Designing a minibinder for a cofilin-like protein

A hydrophobic patch ringed by charges asks two things of a binder: cover the greasy side chains, and find partners for the charged ones that lose their water along the way. The site on this cofilin-like protein from Branchiostoma is such a surface. Valine, methionine and alanine lie among lysines on a helix, with a run of acidic residues nearby.

The target sequence is: MASGIKVTDEVVAAYDEVKQKHKYKYVTFKVSDCETKIIVDTKVESSTYEEFQSSFPNDGARWSIYDFDYKNREGQDRNKLILVSWCPDSVKVKAKMMHASSTDALKKKCPATKVQATDYDELNFDEVRERILTTSQ

The starting binder, 85 residues long, is: DKSIEDLIEIYSEFQKIVKKMKKLAKKNPDKAKVFEKAEKAAKYTKKQIDELQGFDNPKLYRELRKVIKKDLNRKIKKYKKALKK

Predicted structure:
């Protein structure tokens, strides 16, 4: 069944709290238990990247807006808002489809650089940094 | 539908990559974890293909197939790159 999942106003507000207000280091979203909408799961004011990376469940799909600090190839400090699309391989096909179709809707409402991950290695700091560097400076 | 046959062909390509990783893992302990991850990914992909074949709604089938195919192609790229390291 194609997803009819709505991005809630609460999700957009949480996105703005990261992007505009810098109140949170990251916020995480999930599909509601009734599978009708994307809701806010957590809001975190301070975190290391390793803590963020390990925060994702190995058996469930999530999204996150993370305020990503990195150094470019020239050693200069850079910052980019990333949208992590976390969907581990163990997720059933129907849930995987819901996640994929909802990711497009979420990206439209919460624009950020998309980073797809199916395991923790794909969220390794250097791997994410390299993906960002190949698409921006 | 020819769509499932295409997906099965791509899965066969991934299995060849996993076999190559198995050979590398025998020679290099550093490659054992990467092989184990690739093998697990292949097992989950097989289950996903089997699940897909149980859906008889044509629109849902096509959407699920697109998601599985895209993810499988991404896995192939990831593990081909890992083979070169």
């Amino acid at each position: 069944m194609a997803s009819g999942i709505k991005v809630t106003d609460e999700v957009v507000a949480a996105y703005d709290e990261v992007k505009q207000k810098h109140k949170y280091k990251y916020v995480t979203f999930k599909v509601s238990d009734c599978e009708t909408k994307i809701i806010v799961d957590t809001k975190v004011e301070s975190s290391t990247y390793e803590e963020f990376q390990s925060s994702f469940p190995n058996d469930g799909a999530r999204w996150s807006i993370y305020d990503f600090d990195y150094k470019n190839r020239e050693g200069q400090d850079r910052n980019k808002l990333i949208l992590v699309s976390w969907c581990p391989d163990s997720v059933k096909v129907k849930a995987k489809m819901m996640h994929a179709s909802s990711t497009d809707a979420l990206k439209k409402k919460c624009p950020a650089t998309k980073v797809q991950a199916t395991d923790y290695d794909e969220l390794n700091f250097d791997e994410v940094r390299e993906r960002i560097l190949t698409t921006s400076q | 539908d020819k769509s499932i046959e295409d997906l099965i062909e791509i899965y066969s390509e991934f299995q060849k990559i996993v076999k190559k990783m198995k050979k590398l893992a025998k020679k290099n302990p550093d490659k054992a974890k990467v092989f184990e991850k690739a093998e697990k990914a292949a097992k989950y992909t097989k289950k996903q293909i089997d699940e897909l074949q149980g859906f008889d709604n044509p629109k849902l089938y096509r959407e699920l197939r697109k998601v599985i195919k895209k993810d499988l192609n991404r896995k192939i790229k990831k593990y081909k790159k890992a083979l070169k390291k």

All structures and binding outcomes here are computed predictions, not laboratory measurements.

At the start, the binder's second and third helices meet the target's hydrophobic V93, M97 and A100, while basic side chains reach its acidic D89, D119, D121 and E122. Each variant is made from the best design so far, called the incumbent.

1. What happens when the binder takes E to W at position 51, E to I at position 63 and R to S at position 74? The variant ranks far worse. Originally, E51 hydrogen-bonds to the backbone of target V93, E63 grazes target M97, and R74 bonds to the target's Q116 backbone and E122. Serine is probably too short to replace that arginine, but with no reliable bound structure, the loss cannot be assigned to one mutation.

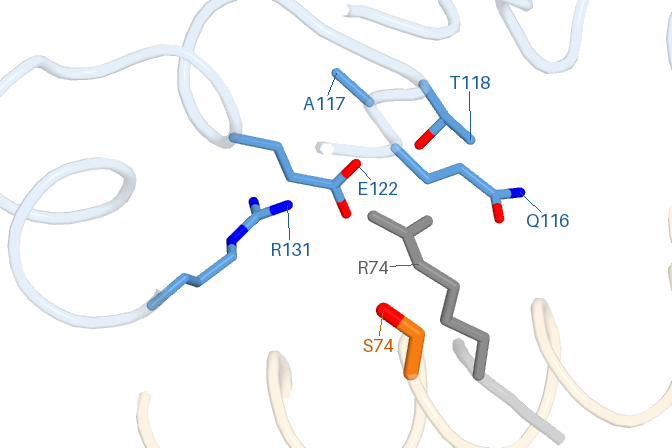
R to S at binder position 74, with the old side chain gray, the new one orange, and target residues including Q116, E122 and R131 blue. Throughout, dashed lines are the polar contacts of just the one model drawn; the discussion ignores those that don't recur across predictions.

2. How does the binder fare with V to A at position 67 and K to H at position 78? It is predicted to bind far worse. On helix 3, V67 rests against target K96, M97 and A100, and K78 forms salt bridges with target D119 and E122. The variant cannot be placed with confidence, though a smaller alanine and a mostly neutral histidine could plausibly weaken both regions.

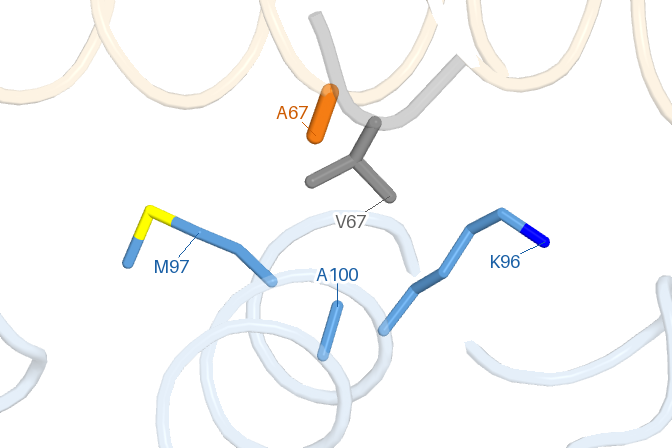
V to A at binder position 67, beside target K96, M97 and A100.

3. What about E to K at position 51 with L to Q at position 60? The result is a predicted loss. Binder E51, on helix 2, lies against target V93, while L60 only brushes target K94 and M97. A new positive charge may be unwelcome near the target's lysines, but the binding arrangement is too uncertain to show this.

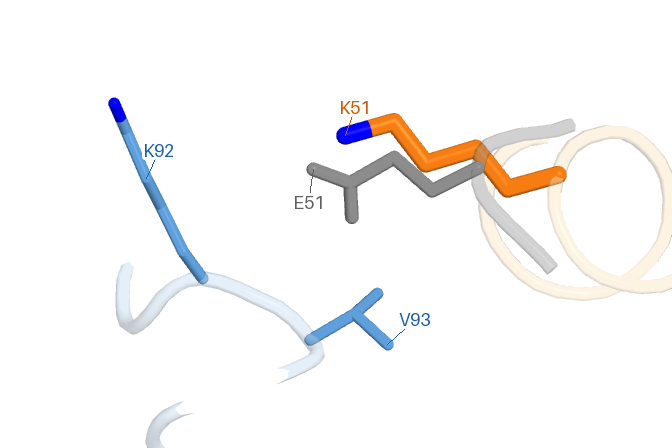
E to K at binder position 51, with target K92 and V93.

4. And if E to K at position 51 comes with R to I at position 74? This pair is predicted to impair binding severely, and again no dependable complex emerges. Isoleucine can reproduce neither the arginine's hydrogen bond to target Q116 nor its salt bridge to target E122. Both replacements of binder R74 accompany large losses, which suggests that it matters, although neither is tested alone.

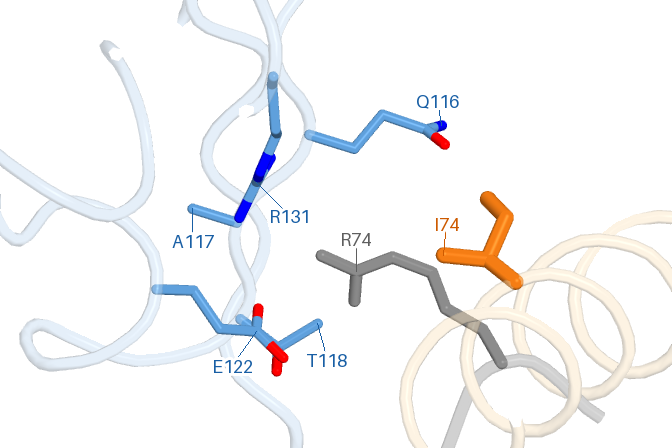
R to I at binder position 74, near target Q116, E122 and R131.

5. What follows from K to Q at position 37 and K to Q at position 75? The variant ranks worse. Binder K37's salt bridge to target D121 becomes a hydrogen bond. Binder K75, which paired with target D89 and bonded to T118, gives way to a glutamine that only hydrogen-bonds to D89. Weaker attraction to this acidic surface is a likely cause, even though binder K33 picks up D121.

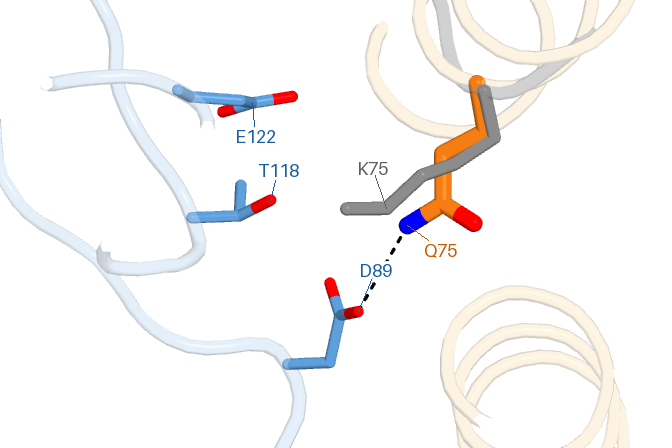
K to Q at binder position 75, with target D89, T118 and E122.

6. What does L to V at position 64 do? It is predicted to improve binding, and the variant becomes the incumbent. Valine on helix 3 touches target V93 and M97 just as leucine did, and the binder's loop residue F55 now reaches V93 too. The shorter side chain may let its neighbors settle around the target's valine.

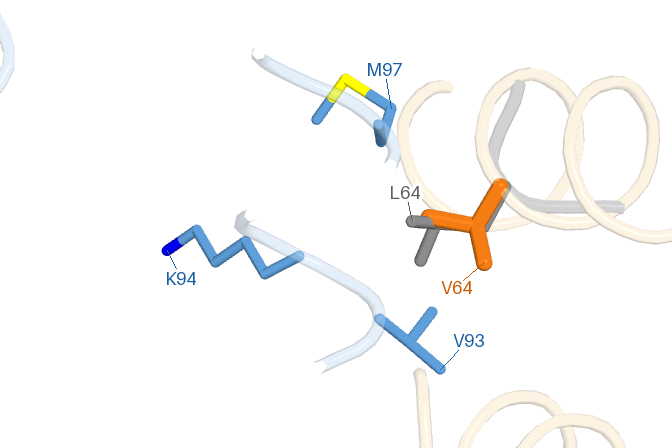
L to V at binder position 64, beside target V93, K94 and M97.

7. With V64 carried forward, how does V to F at position 67 fare? It ranks worse. The ring keeps target K96 and M97 but trades A100 for V93. Binder Q48 loses its hydrogen bond to the target's D89 backbone, K75 loses target T118, and binder D71 sits near the like-charged D89. Although E51 regains a backbone bond to target V93, the extra bulk seems to unsettle these particular polar surroundings.

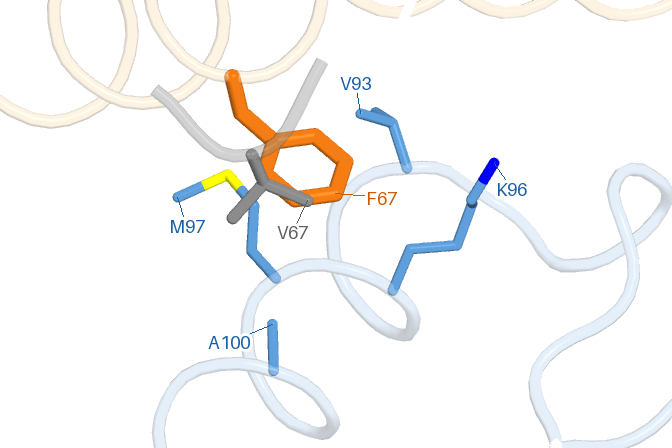
V to F at binder position 67, among target V93, K96, M97 and A100.

8. What is the effect of K to R at position 81? The ranking is essentially unchanged, so the incumbent stays. The lysine on helix 3 has no lasting target contact, whereas arginine forms a salt bridge with target E127. Such a peripheral pair may be worth little because water competes for both charges.

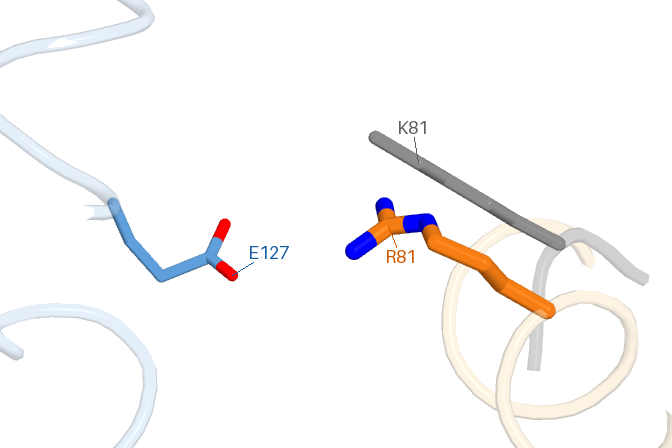
K to R at binder position 81, with target E127.

9. What if K to L at position 37 accompanies V to F at position 67? The predicted loss is large. Leucine lies against target D119 and D121 but gives up the lysine's salt bridge to D121. F67 again trades target A100 for V93, and binder Q48 again loses its backbone bond. Since F67 alone costs less, the leucine appears to add to the loss in this setting.

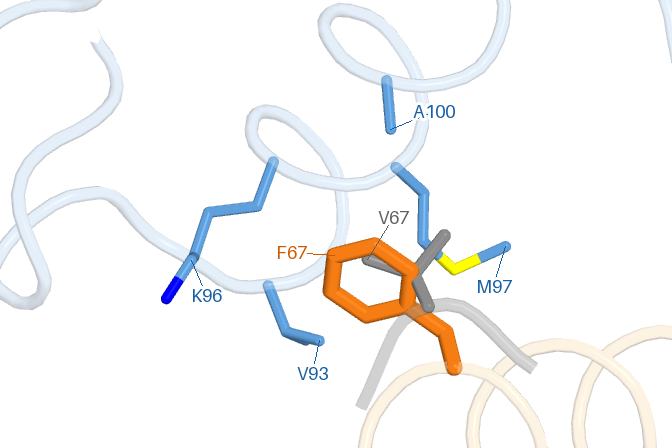
V to F at binder position 67, facing target V93, K96, M97 and A100.

10. How does K to L at position 37 combine with K to R at position 78? This variant is predicted to bind far better, and both mutations pass into the new incumbent. L37 touches target D121 in place of a salt bridge, R78 keeps the lysine's links to target D119 and E122, and binder D71 nestles against target K96. Arginine's broad charged group may suit the neighboring acids, but neither mutation is isolated, and the contacts hardly explain so large a gain.

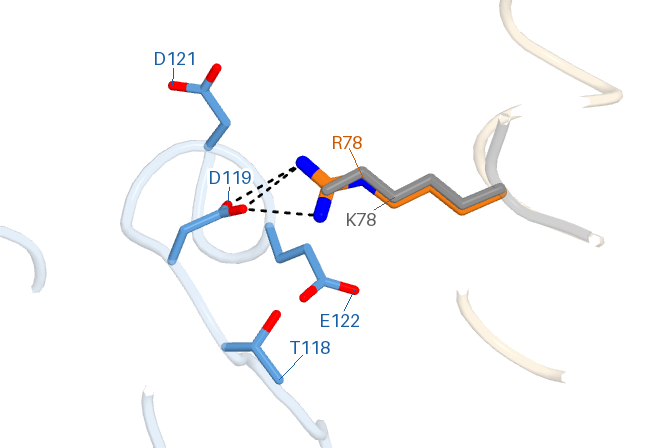
K to R at binder position 78, near target D119, D121 and E122.

11. With L37 and R78 in place, what does V to F at position 67 do? It ranks far worse. The ring once more reaches target V93 and leaves A100. Binder Q48 loses its hold on the target's D89 backbone and K96, while binder D71 comes close to D89. The recurrence suggests a conflict between the ring and the polar contacts around Q48.

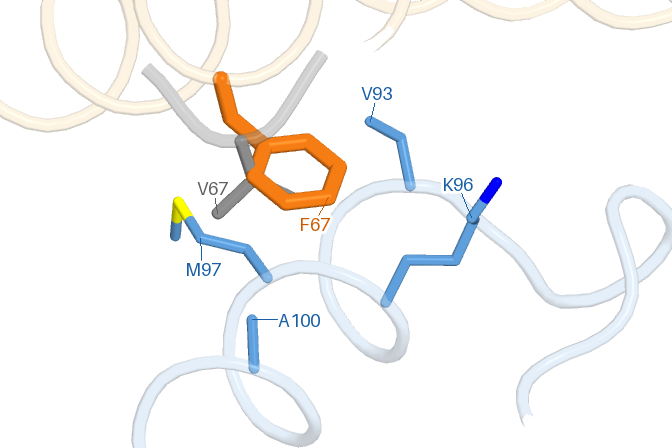
V to F at binder position 67, with target V93, K96, M97 and A100.

12. What comes of Q to D at position 48, E to Q at position 51 and V to F at position 67 together? They bring a predicted gain, and all three join the incumbent. D48 lacks glutamine's backbone bond to target D89 but forms a salt bridge with target K96, which binder D71 relinquishes. Q51 adds a hydrogen bond to the backbone of target V93, which E51 was only touching. F67 now reaches V93 while keeping target K96, M97 and A100. The helix 2 changes apparently accommodate the ring, though their separate roles are unknown.

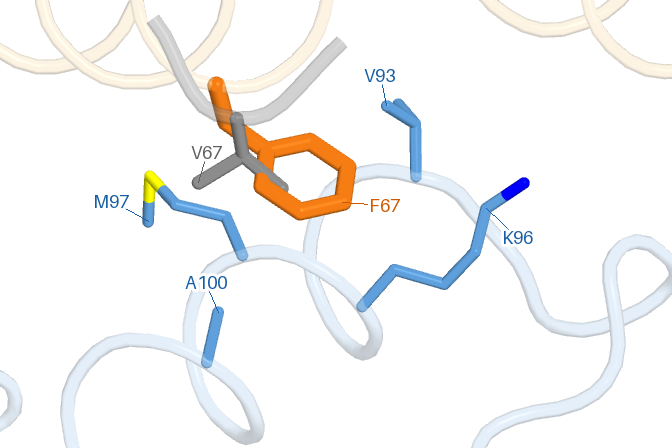
V to F at binder position 67, alongside target V93, K96, M97 and A100.

13. Where does D to W at position 48 lead? It ranks about level with the incumbent and is not kept. Tryptophan gives up the salt bridge to target K96 and spreads across V93, K96, M97 and A100. The binder shifts, bringing its L52 onto target M97 and pulling its K33 and L37 off target D121. New hydrophobic contact may roughly offset what is lost.

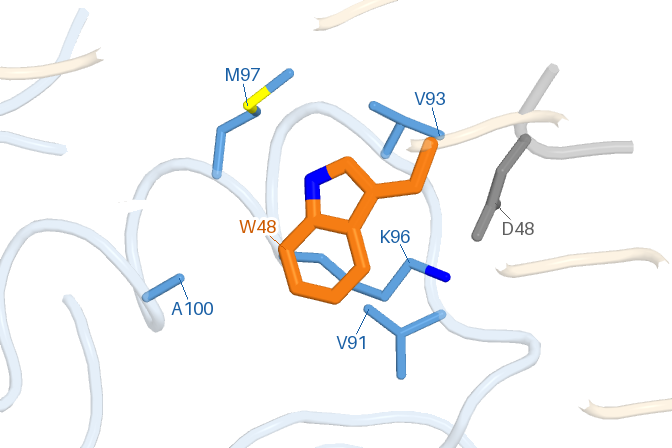
D to W at binder position 48, near target V93, K96, M97 and A100.

14. What happens with E to A at position 63, F to A at position 67 and R to H at position 78? Predicted binding is far worse, and no trustworthy complex results. In the incumbent, E63 touches target M1, F67 covers the hydrophobic patch, and R78 pairs with target D119 and E122. As in variant 2, alanine at 67 and histidine at 78 arrive together, so lost packing and lost charge are both plausible causes.

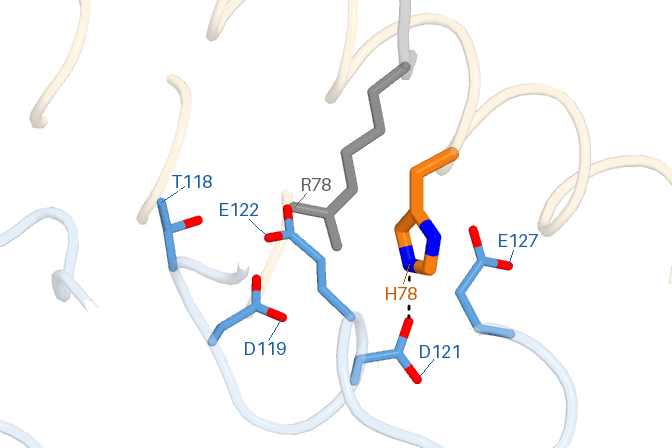
R to H at binder position 78, near target D119, D121 and E122.

15. How does L to I at position 60 compare? Predicted binding hardly moves, and the incumbent remains. Leucine touches target K94, while isoleucine makes no consistent contact. Binder F55 meets K94 instead, which may make up the difference.

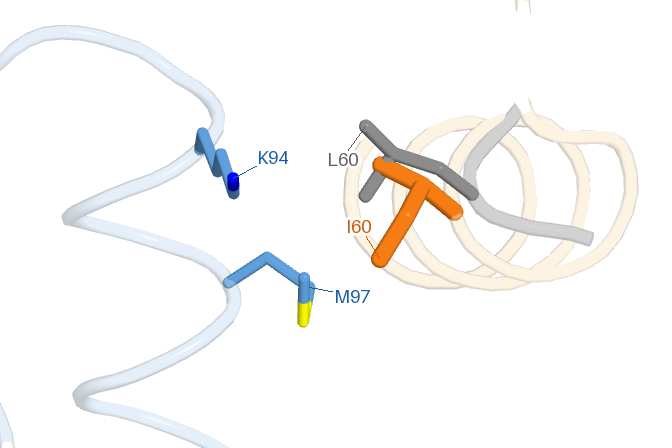
L to I at binder position 60, with target K94 and M97.

16. What about Y to Q at position 11 with Y to A at position 44? The variant ranks far worse. Position 11, on helix 1, has no sustained target contact with either residue. On helix 2, Y44 lies against target D89 and S90, but alanine reaches only D89. The binder shifts, and target V93 loses its bond to Q51 and its contact with V64. Losing the Y44 ring is a plausible cause, although position 11 could affect the binder's own fold.

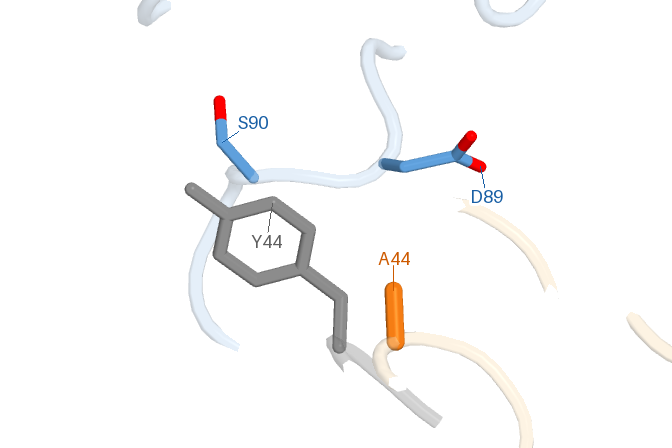
Y to A at binder position 44, beside target D89 and S90.

The best design overall is variant 12, which ranks far better than the start and has a confidently predicted interface. It carries the new residues L37, D48, Q51, V64, F67 and R78.

Its sequence is: DKSIEDLIEIYSEFQKIVKKMKKLAKKNPDKAKVFELAEKAAKYTKKDIDQLQGFDNPKLYREVRKFIKKDLNRKIKRYKKALKK

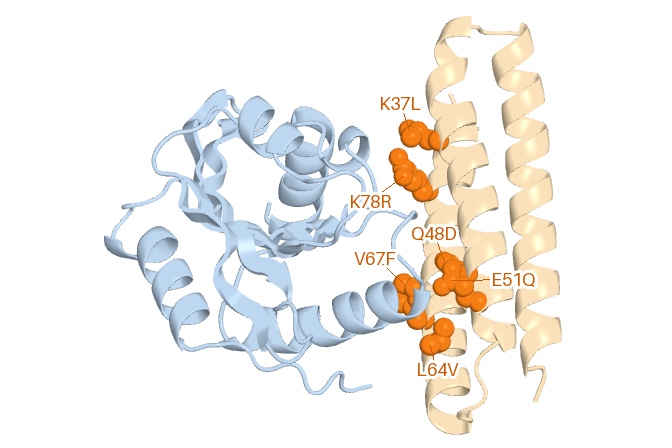
The whole final complex, with the target pale blue, the binder pale orange and the side chains that differ from the start as orange spheres.

For this target, the predictions favor a fitted hydrophobic cover over its V93, M97 and A100, supplied by binder F55, V64, F67 and I68. Size depends on context: the smaller valine is preferred at position 64, and phenylalanine at 67 features in a gain only alongside D48 and Q51. Those two offer an acid to target K96 and a hydrogen bond to the V93 backbone.

Along the target's acidic surface, the predictions favor long, positive binder side chains: R74 for the Q116 backbone and E122, K75 for D89, and R78 for D119 and E122. Leucine serves at binder position 37 when paired with R78, and the aromatic Y44 seems worth keeping against target D89 and S90. Most of this evidence comes from combined mutations, so it supports groups of residues more firmly than individual ones.

The predictions argue against neutralizing the basic residues at 74, 75 and 78, shrinking 44 or 67 to alanine, or placing lysine at 51. They show little to gain from an extra salt bridge at 81 or a bulky ring at 48. Above all, they favor a binder that covers the hydrophobic patch while keeping the surrounding charges paired.